The target is a nonstructural protein from a Microviridae virus, possibly just one domain of it. The binder is a nanobody that sits on a site made of strands, helices and loops, where hydrophobic side chains lie beside charged ones.

Target sequence: MKHQVLSVYDSKAKAFAQPFFTANREIALRAFAAAVNDRELLVGKFPQDYTLYLLGEFDDELGGINMLPQPENLGLAANFKTE

Starting nanobody: QVQLVESGGGLVQAGGSLRLSCAASGRTFSTYIMGWFRQAPGKERDIVAAIFSNGGSTYYADSVKGRFTISRDNAKNTVYLQMNSLKPEDTAVYYCNAETLDFSDYPSGKSWGQGTQVTVSS

Predicted structure:
Amino acid sequence: MKHQVLSVYDSKAKAFAQPFFTANREIALRAFAAAVNDRELLVGKFPQDYTLYLLGEFDDELGGINMLPQPENLGLAANFKTE
Amino acid sequence: QVQLVESGGGLVQAGGSLRLSCAASGRTFSTYIMGWFRQAPGKERDIVAAIFSNGGSTYYADSVKGRFTISRDNAKNTVYLQMNSLKPEDTAVYYCNAETLDFSDYPSGKSWGQGTQVTVSS
Repeated sequence: MKHQVLSVYDSKAKAFAQPFFTANREIALRAFAAAVNDRELLVGKFPQDYTLYLLGEFDDELGGINMLPQPENLGLAANFKTE
Repeated sequence: QVQLVESGGGLVQAGGSLRLSCAASGRTFSTYIMGWFRQAPGKERDIVAAIFSNGGSTYYADSVKGRFTISRDNAKNTVYLQMNSLKPEDTAVYYCNAETLDFSDYPSGKSWGQGTQVTVSS
């Protein structure tokens, strides 16, 4: 199985957060959008500072990580706000 | 995920000060966005202050700006809330919160402490 490798870029820290893994990119997009609109989470309080990126994939049969040539921008947190 | 233990609450006179502490377990403490929320009786839990993993960026609710200071000590896995010039409207249960930018397990990845009572008498 090939897991998607994602990270959130923090533009104030000028750094990517620890990467995380989902079965596909749509799971990550839905979770990020929901988190951005969650009043009990801080990511939505700073919607101009956080951007979701796809970095590559992890193959759990071979133990290999295949990185994209450069991170793929999946969207700024502000793009997911519903208010 | 991470276990959070708040302390430092209590009864204090208006104009007084308290310092809340939140001890976290876990090797990745430095990667969390740490925050304090509060819930007064009959109200929703609402954000008070946050400090980001870079240690330089902070957020304060308008109602506490200039009176409260959030800080973190990554070596001790602890976040602090210094509360000065306390007012009766600051009376609430204060909750420590740890938030990652890991959304693989949202919403079940959220972590909260048990809360500590702050009571400000007039």

Residues are numbered sequentially along each chain, without an antibody numbering scheme. All structures and binding effects here are computed predictions, not laboratory measurements. Each candidate is made from, and compared with, the incumbent, the best design so far.

## Candidate 1: Asp102 to His

Mutating Asp102 to His in CDR3 is predicted to diminish binding. Both side chains lie against the target's Phe20. The neighbouring binder residue Ser104 trades its Phe20 contact for a backbone hydrogen bond to target Phe21, and binder Phe103 loses target Val43, so histidine may unsettle the loop. The starting design remains the incumbent.

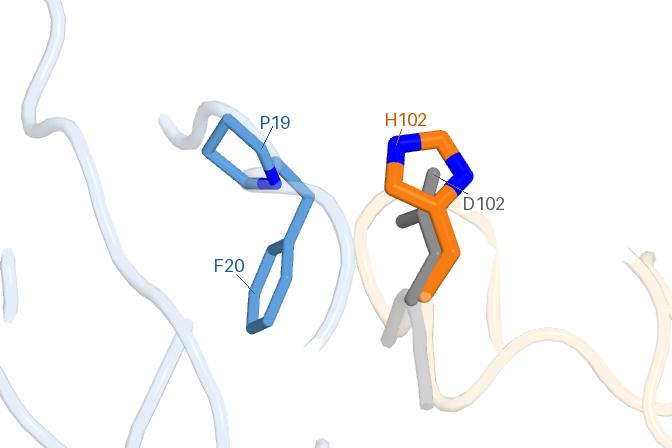
Asp102 to His beside target Pro19 and Phe20, with the old side chain gray, the new one orange and target residues blue. Here and below, any dashes link polar atoms that lie close in one sampled model; the text counts only contacts that most of the models share.

## Candidate 2: Tyr106 to Phe

Tyr106 to Phe, also in CDR3, leaves predicted binding about the same. Removing the hydroxyl costs the hydrogen bond to target Asp38, while the ring keeps Ala34, Ala35 and Leu41 and adds Ala31. That bond appears dispensable.

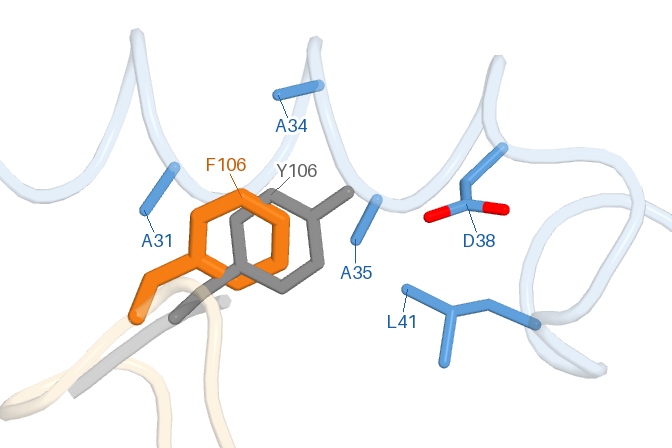
Tyr106 to Phe with target Ala31, Ala34, Ala35, Asp38 and Leu41.

## Candidate 3: Tyr106 to Ile

With Tyr106 to Ile, little change in binding is expected. Isoleucine gives up the tyrosine's contacts and touches only target Ala31. Either the ring contributes little, or new binder contacts with target Lys45, Phe46 and Tyr50 compensate.

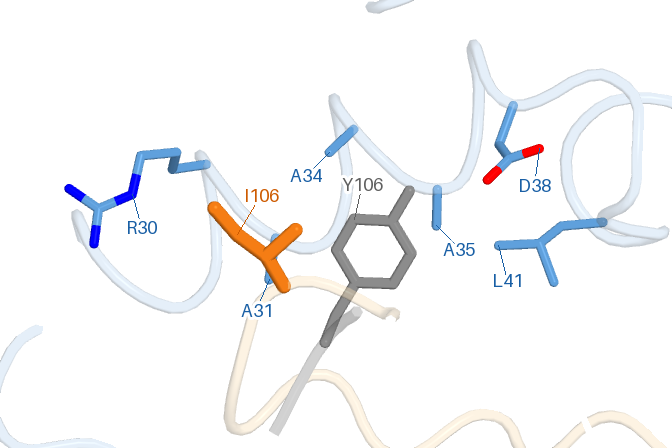
Tyr106 to Ile near target Ala31, Ala34, Ala35 and Asp38.

## Candidate 4: Thr31 to Asp

In CDR1, Thr31 to Asp is predicted to be neutral for binding. Aspartate keeps the contact with target Gln18 and adds a hydrogen bond, which may merely replace one with water.

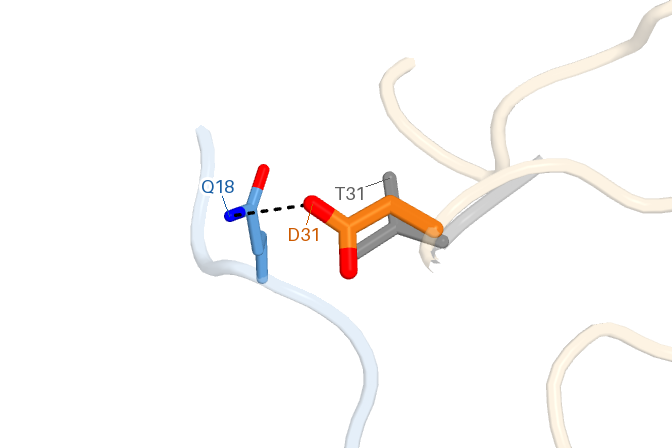
Thr31 to Asp next to target Gln18.

## Candidate 5: Thr28 to Ser

Thr28 to Ser makes no appreciable difference to modelled binding. This CDR1 threonine only grazes target Gln18, and serine has no stable contact, so there seems to be little to lose.

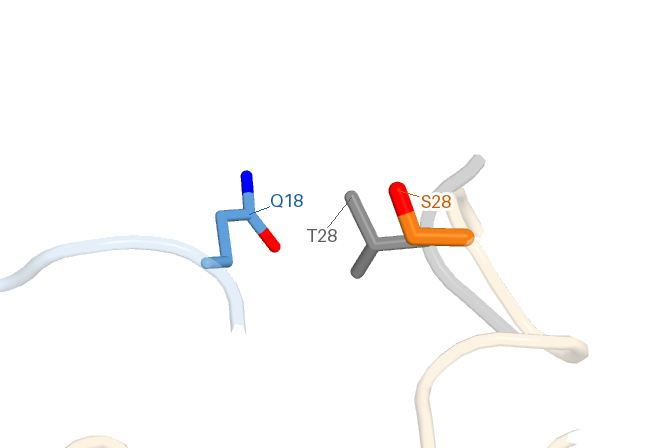
Thr28 to Ser near target Gln18.

## Candidate 6: Phe103 to His

Changing Phe103 to His in CDR3 is predicted to diminish binding sharply. The phenyl ring occupies a hydrophobic pocket lined by target Val8, Phe20, Phe32, Ala35 and Val43. The variant cannot be placed confidently, so its contacts are unknown, but burying a polar imidazole there would probably be costly. Phe103 stays.

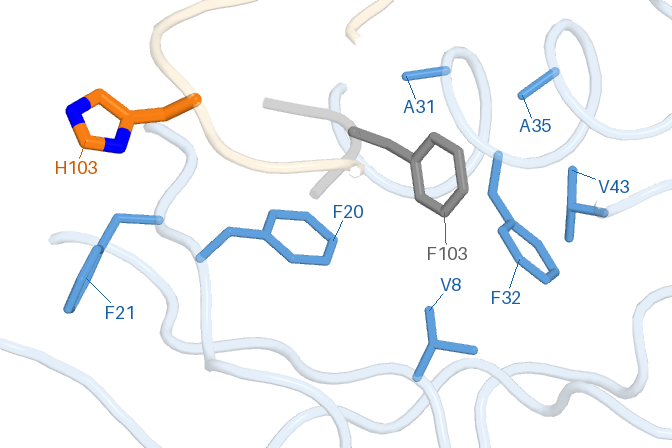
Phe103 to His, laid onto the earlier design's pose, among target Val8, Phe20, Phe32, Ala35 and Val43.

## Candidate 7: Lys110 to Arg

Predicted binding holds steady for Lys110 to Arg in CDR3. Arginine retains the positive charge, the salt bridges to target Asp38 and Glu40, and the contact with Leu41.

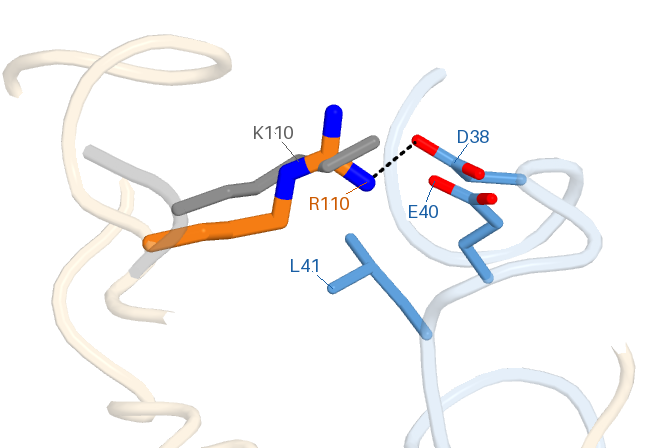
Lys110 to Arg with target Asp38, Glu40 and Leu41.

## Candidate 8: Glu99 to Gln

Glu99 to Gln, at the base of CDR3, is predicted to boost binding. Both residues rest against target Leu41 and Leu42, but the hydrogen bonds shift from the backbone of Leu42 and Val43 to that of Glu40 and Leu42. An amide can donate as well as accept hydrogen bonds, and it likely suits this hydrophobic spot near acidic residues better than a negative charge does. Binder Asp46 also gains a salt bridge to target Lys45. This candidate becomes the incumbent.

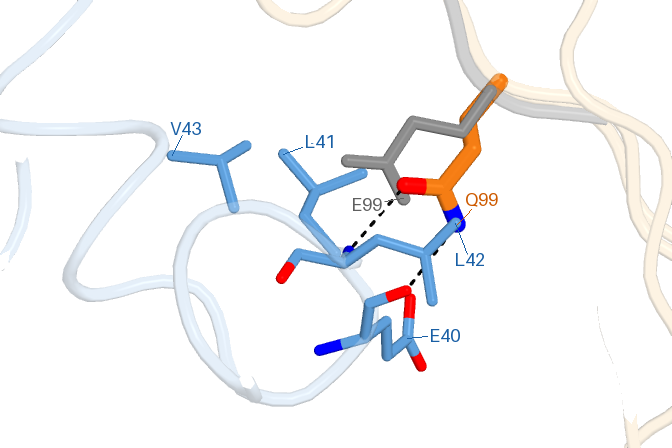
Glu99 to Gln alongside target Glu40, Leu41, Leu42 and Val43.

## Candidate 9: Phe52 to Gln and Leu101 to Val

Together, Phe52 to Gln in CDR2 and Leu101 to Val in CDR3 are predicted to diminish binding. The phenylalanine leans on target Tyr50, whereas glutamine hydrogen bonds to Asp10, Asp49 and Tyr50. Valine keeps target Val8 and Tyr50 but swaps Ala17 for Val43, and the whole pose shifts. The new polar bonds may not repay the reduced hydrophobic bulk, though neither mutation can be blamed alone. Both are dropped.

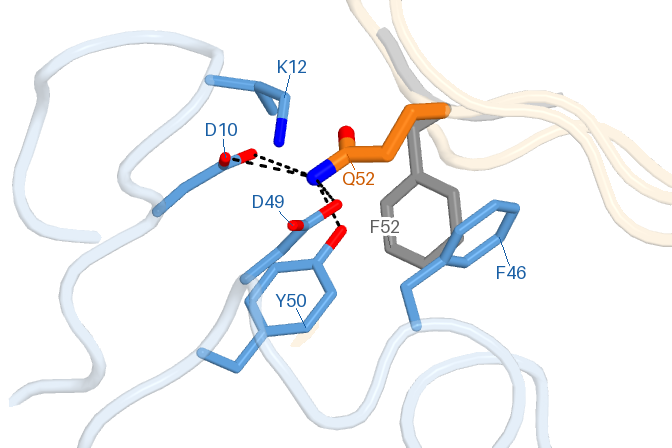
Phe52 to Gln near target Asp10, Asp49 and Tyr50, with the old binder laid onto the new pose.

## Candidate 10: Phe103 to Met and Lys110 to Asn

Pairing Phe103 to Met with Lys110 to Asn leaves computed binding roughly unchanged. Methionine keeps target Phe20 and Phe32 and adds Ala31, but loses Val8, Ala35 and Val43. Asparagine retains target Leu41 without the salt bridges. A flexible, nonpolar side chain seems acceptable in the pocket, at least in this pairing.

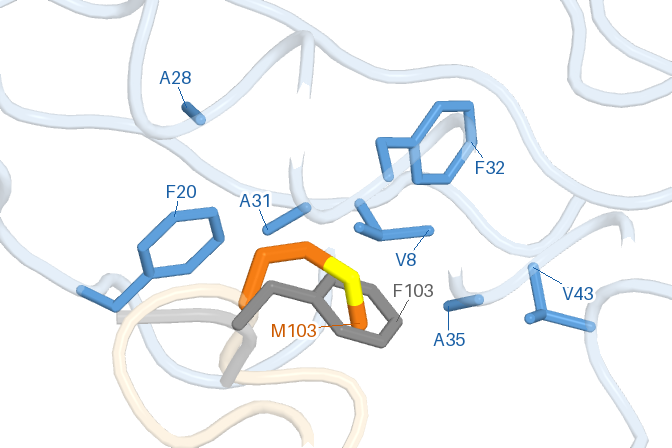
Phe103 to Met among target Val8, Phe20, Ala31 and Phe32.

## Candidate 11: Lys110 to Ser

Lys110 to Ser has essentially no predicted effect on binding. Serine forfeits the salt bridges to target Asp38 and Glu40 and hardly reaches Leu41. Along with the arginine and asparagine results, this suggests those charge pairs add little.

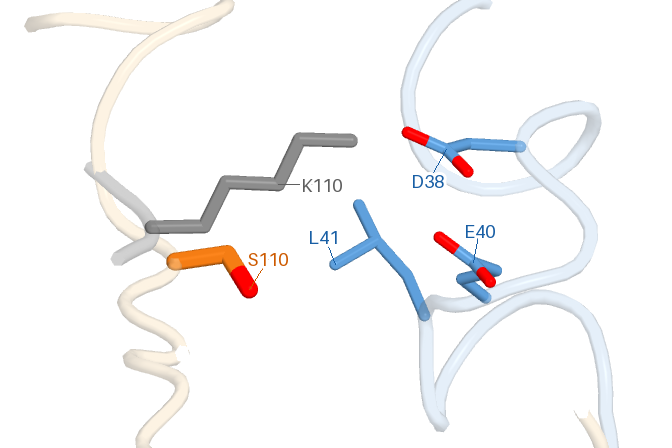
Lys110 to Ser near target Asp38, Glu40 and Leu41.

## Candidate 12: Tyr59 to Phe

For Tyr59 to Phe in CDR2, expected binding is much as before. Either ring lies against target Phe46, so the hydroxyl seems unnecessary.

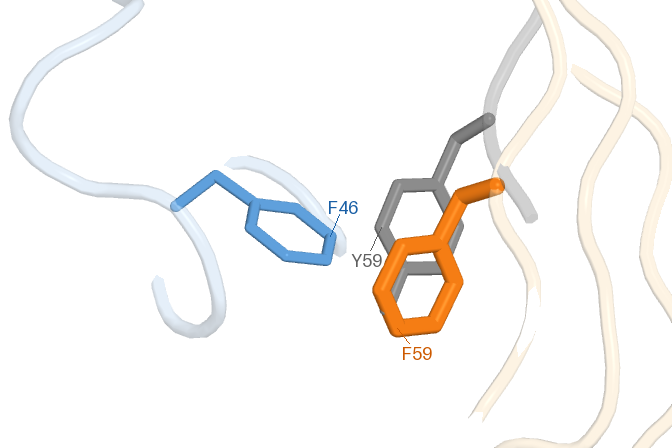
Tyr59 to Phe against target Phe46.

## Candidate 13: Tyr106 to Arg

Tyr106 to Arg is predicted to leave binding about level. Arginine abandons target Ala34, Ala35, Asp38 and Leu41 and brings its positive charge close to target Arg30. The contacts look poorer and do not explain the result, but it fits the tolerance already seen here. The incumbent still carries only Glu99 to Gln.

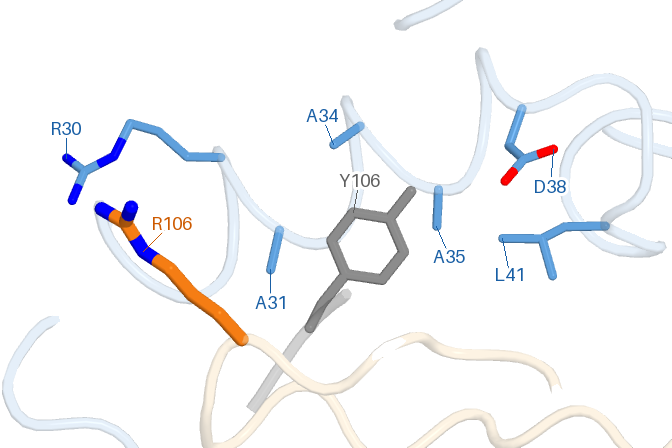
Tyr106 to Arg near target Arg30, Ala34, Ala35 and Asp38.

## Candidate 14: Ser57 to Asp and Gly109 to Val

Combining Ser57 to Asp in CDR2 with Gly109 to Val in CDR3 is predicted to boost binding substantially. Aspartate only brushes target Ala13, which serine rested against. Valine meets target Leu41, where glycine had no steady contact, and binder Tyr59 gains target Lys45. Covering an exposed leucine is a plausible benefit, as is a stiffer loop, but the mutations are not tested separately. Both enter the incumbent.

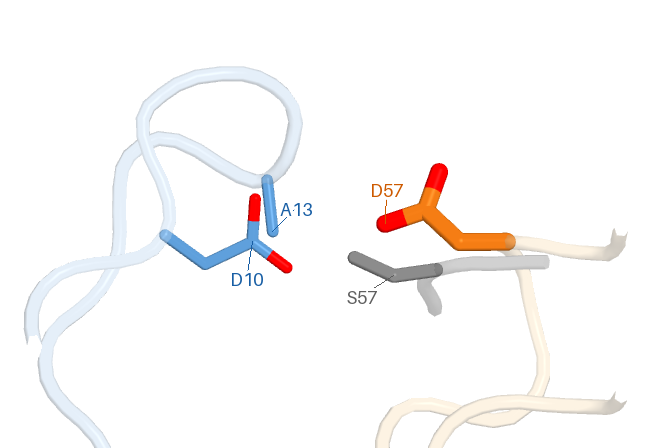
Ser57 to Asp near target Asp10 and Ala13.

## Candidate 15: Ser104 to Val

A large drop in binding is predicted for Ser104 to Val in CDR3. Valine keeps target Phe20 and adds Thr22, while target Ala31 passes from binder Tyr106 to Phe103. These contacts do not account for the loss. Perhaps a branched side chain strains the loop beside the pocket. Serine is retained.

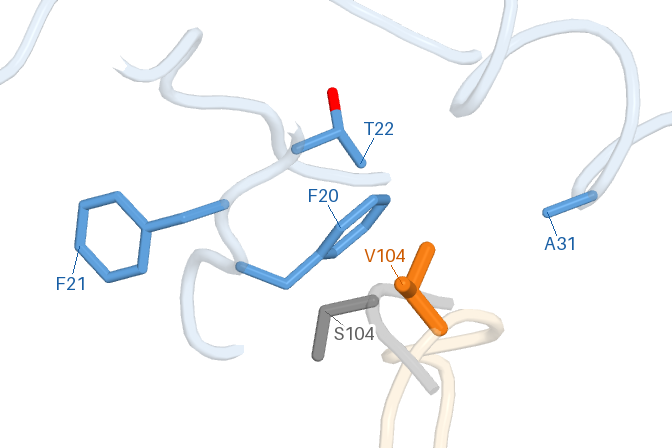
Ser104 to Val with target Phe20, Thr22 and Ala31.

## Candidate 16: Phe103 to Ile

Phe103 to Ile is predicted to diminish binding. Isoleucine keeps target Phe20, Phe32 and Ala35, gains Ala31 and loses Val8. Methionine also lost Val8 without an overall penalty, though in a different background, so isoleucine's rigid, branched shape may be the problem. The incumbent stands.

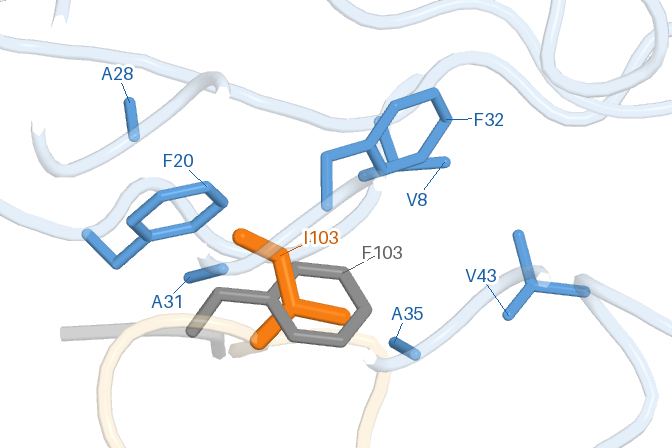
Phe103 to Ile among target Val8, Phe20, Ala31, Phe32 and Ala35.

## Candidate 17: Asn54 to Leu

Asn54 to Leu in CDR2 is predicted to boost binding. Asparagine scarcely touches target Ala13, whereas leucine settles against Ala17, probably extending the hydrophobic interface. Binder Phe52 and Leu101 also pick up target Phe46 and Val43 respectively, and binder Asp46 forms a salt bridge with target Arg39. The mutation is kept.

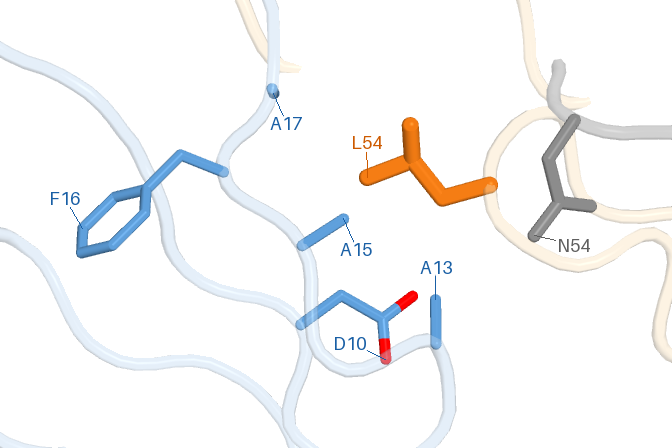
Asn54 to Leu near target Ala13 and Ala17.

## The resulting design

The best design overall carries Asn54 to Leu, Ser57 to Asp, Glu99 to Gln and Gly109 to Val. It is predicted to bind far better than the start, with a confidently modelled interface.

Final nanobody: QVQLVESGGGLVQAGGSLRLSCAASGRTFSTYIMGWFRQAPGKERDIVAAIFSLGGDTYYADSVKGRFTISRDNAKNTVYLQMNSLKPEDTAVYYCNAQTLDFSDYPSVKSWGQGTQVTVSS

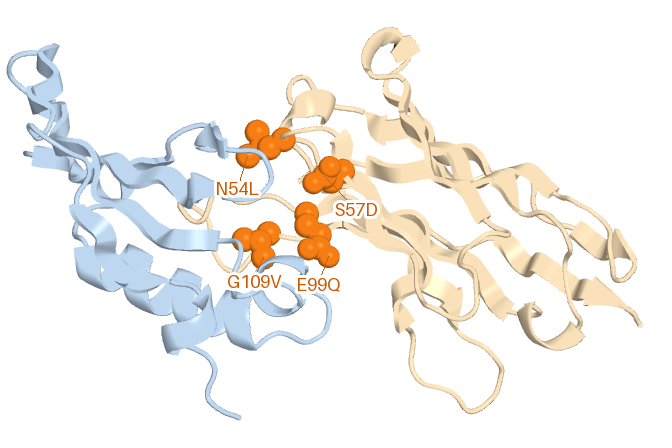
The final complex, with the target pale blue, the binder pale orange and side chains that differ from the start as orange spheres.

## What this target wants

The predictions favor a hydrophobic core built around binder Phe103, in the pocket formed by target Val8, Phe20, Phe32 and Ala35. Methionine may substitute, while isoleucine and especially histidine are disfavored. Binder Leu101 and Phe52 cover neighbouring hydrophobic surface, and are best not shrunk together.

Around that core, the predictions favor neutral glutamine at binder position 99 to bond with the target backbone, leucine at 54 against target Ala17, and the pair of Asp57 and Val109, the latter against target Leu41. Binder Asp102 and Ser104 are best kept, avoiding histidine and valine respectively.

Binder positions 28, 31, 59, 106 and 110 tolerate the changes tried. Side-chain hydrogen bonds and salt bridges at 31, 106 and 110 appear to matter less than well-fitted nonpolar contacts and an undisturbed CDR3 loop.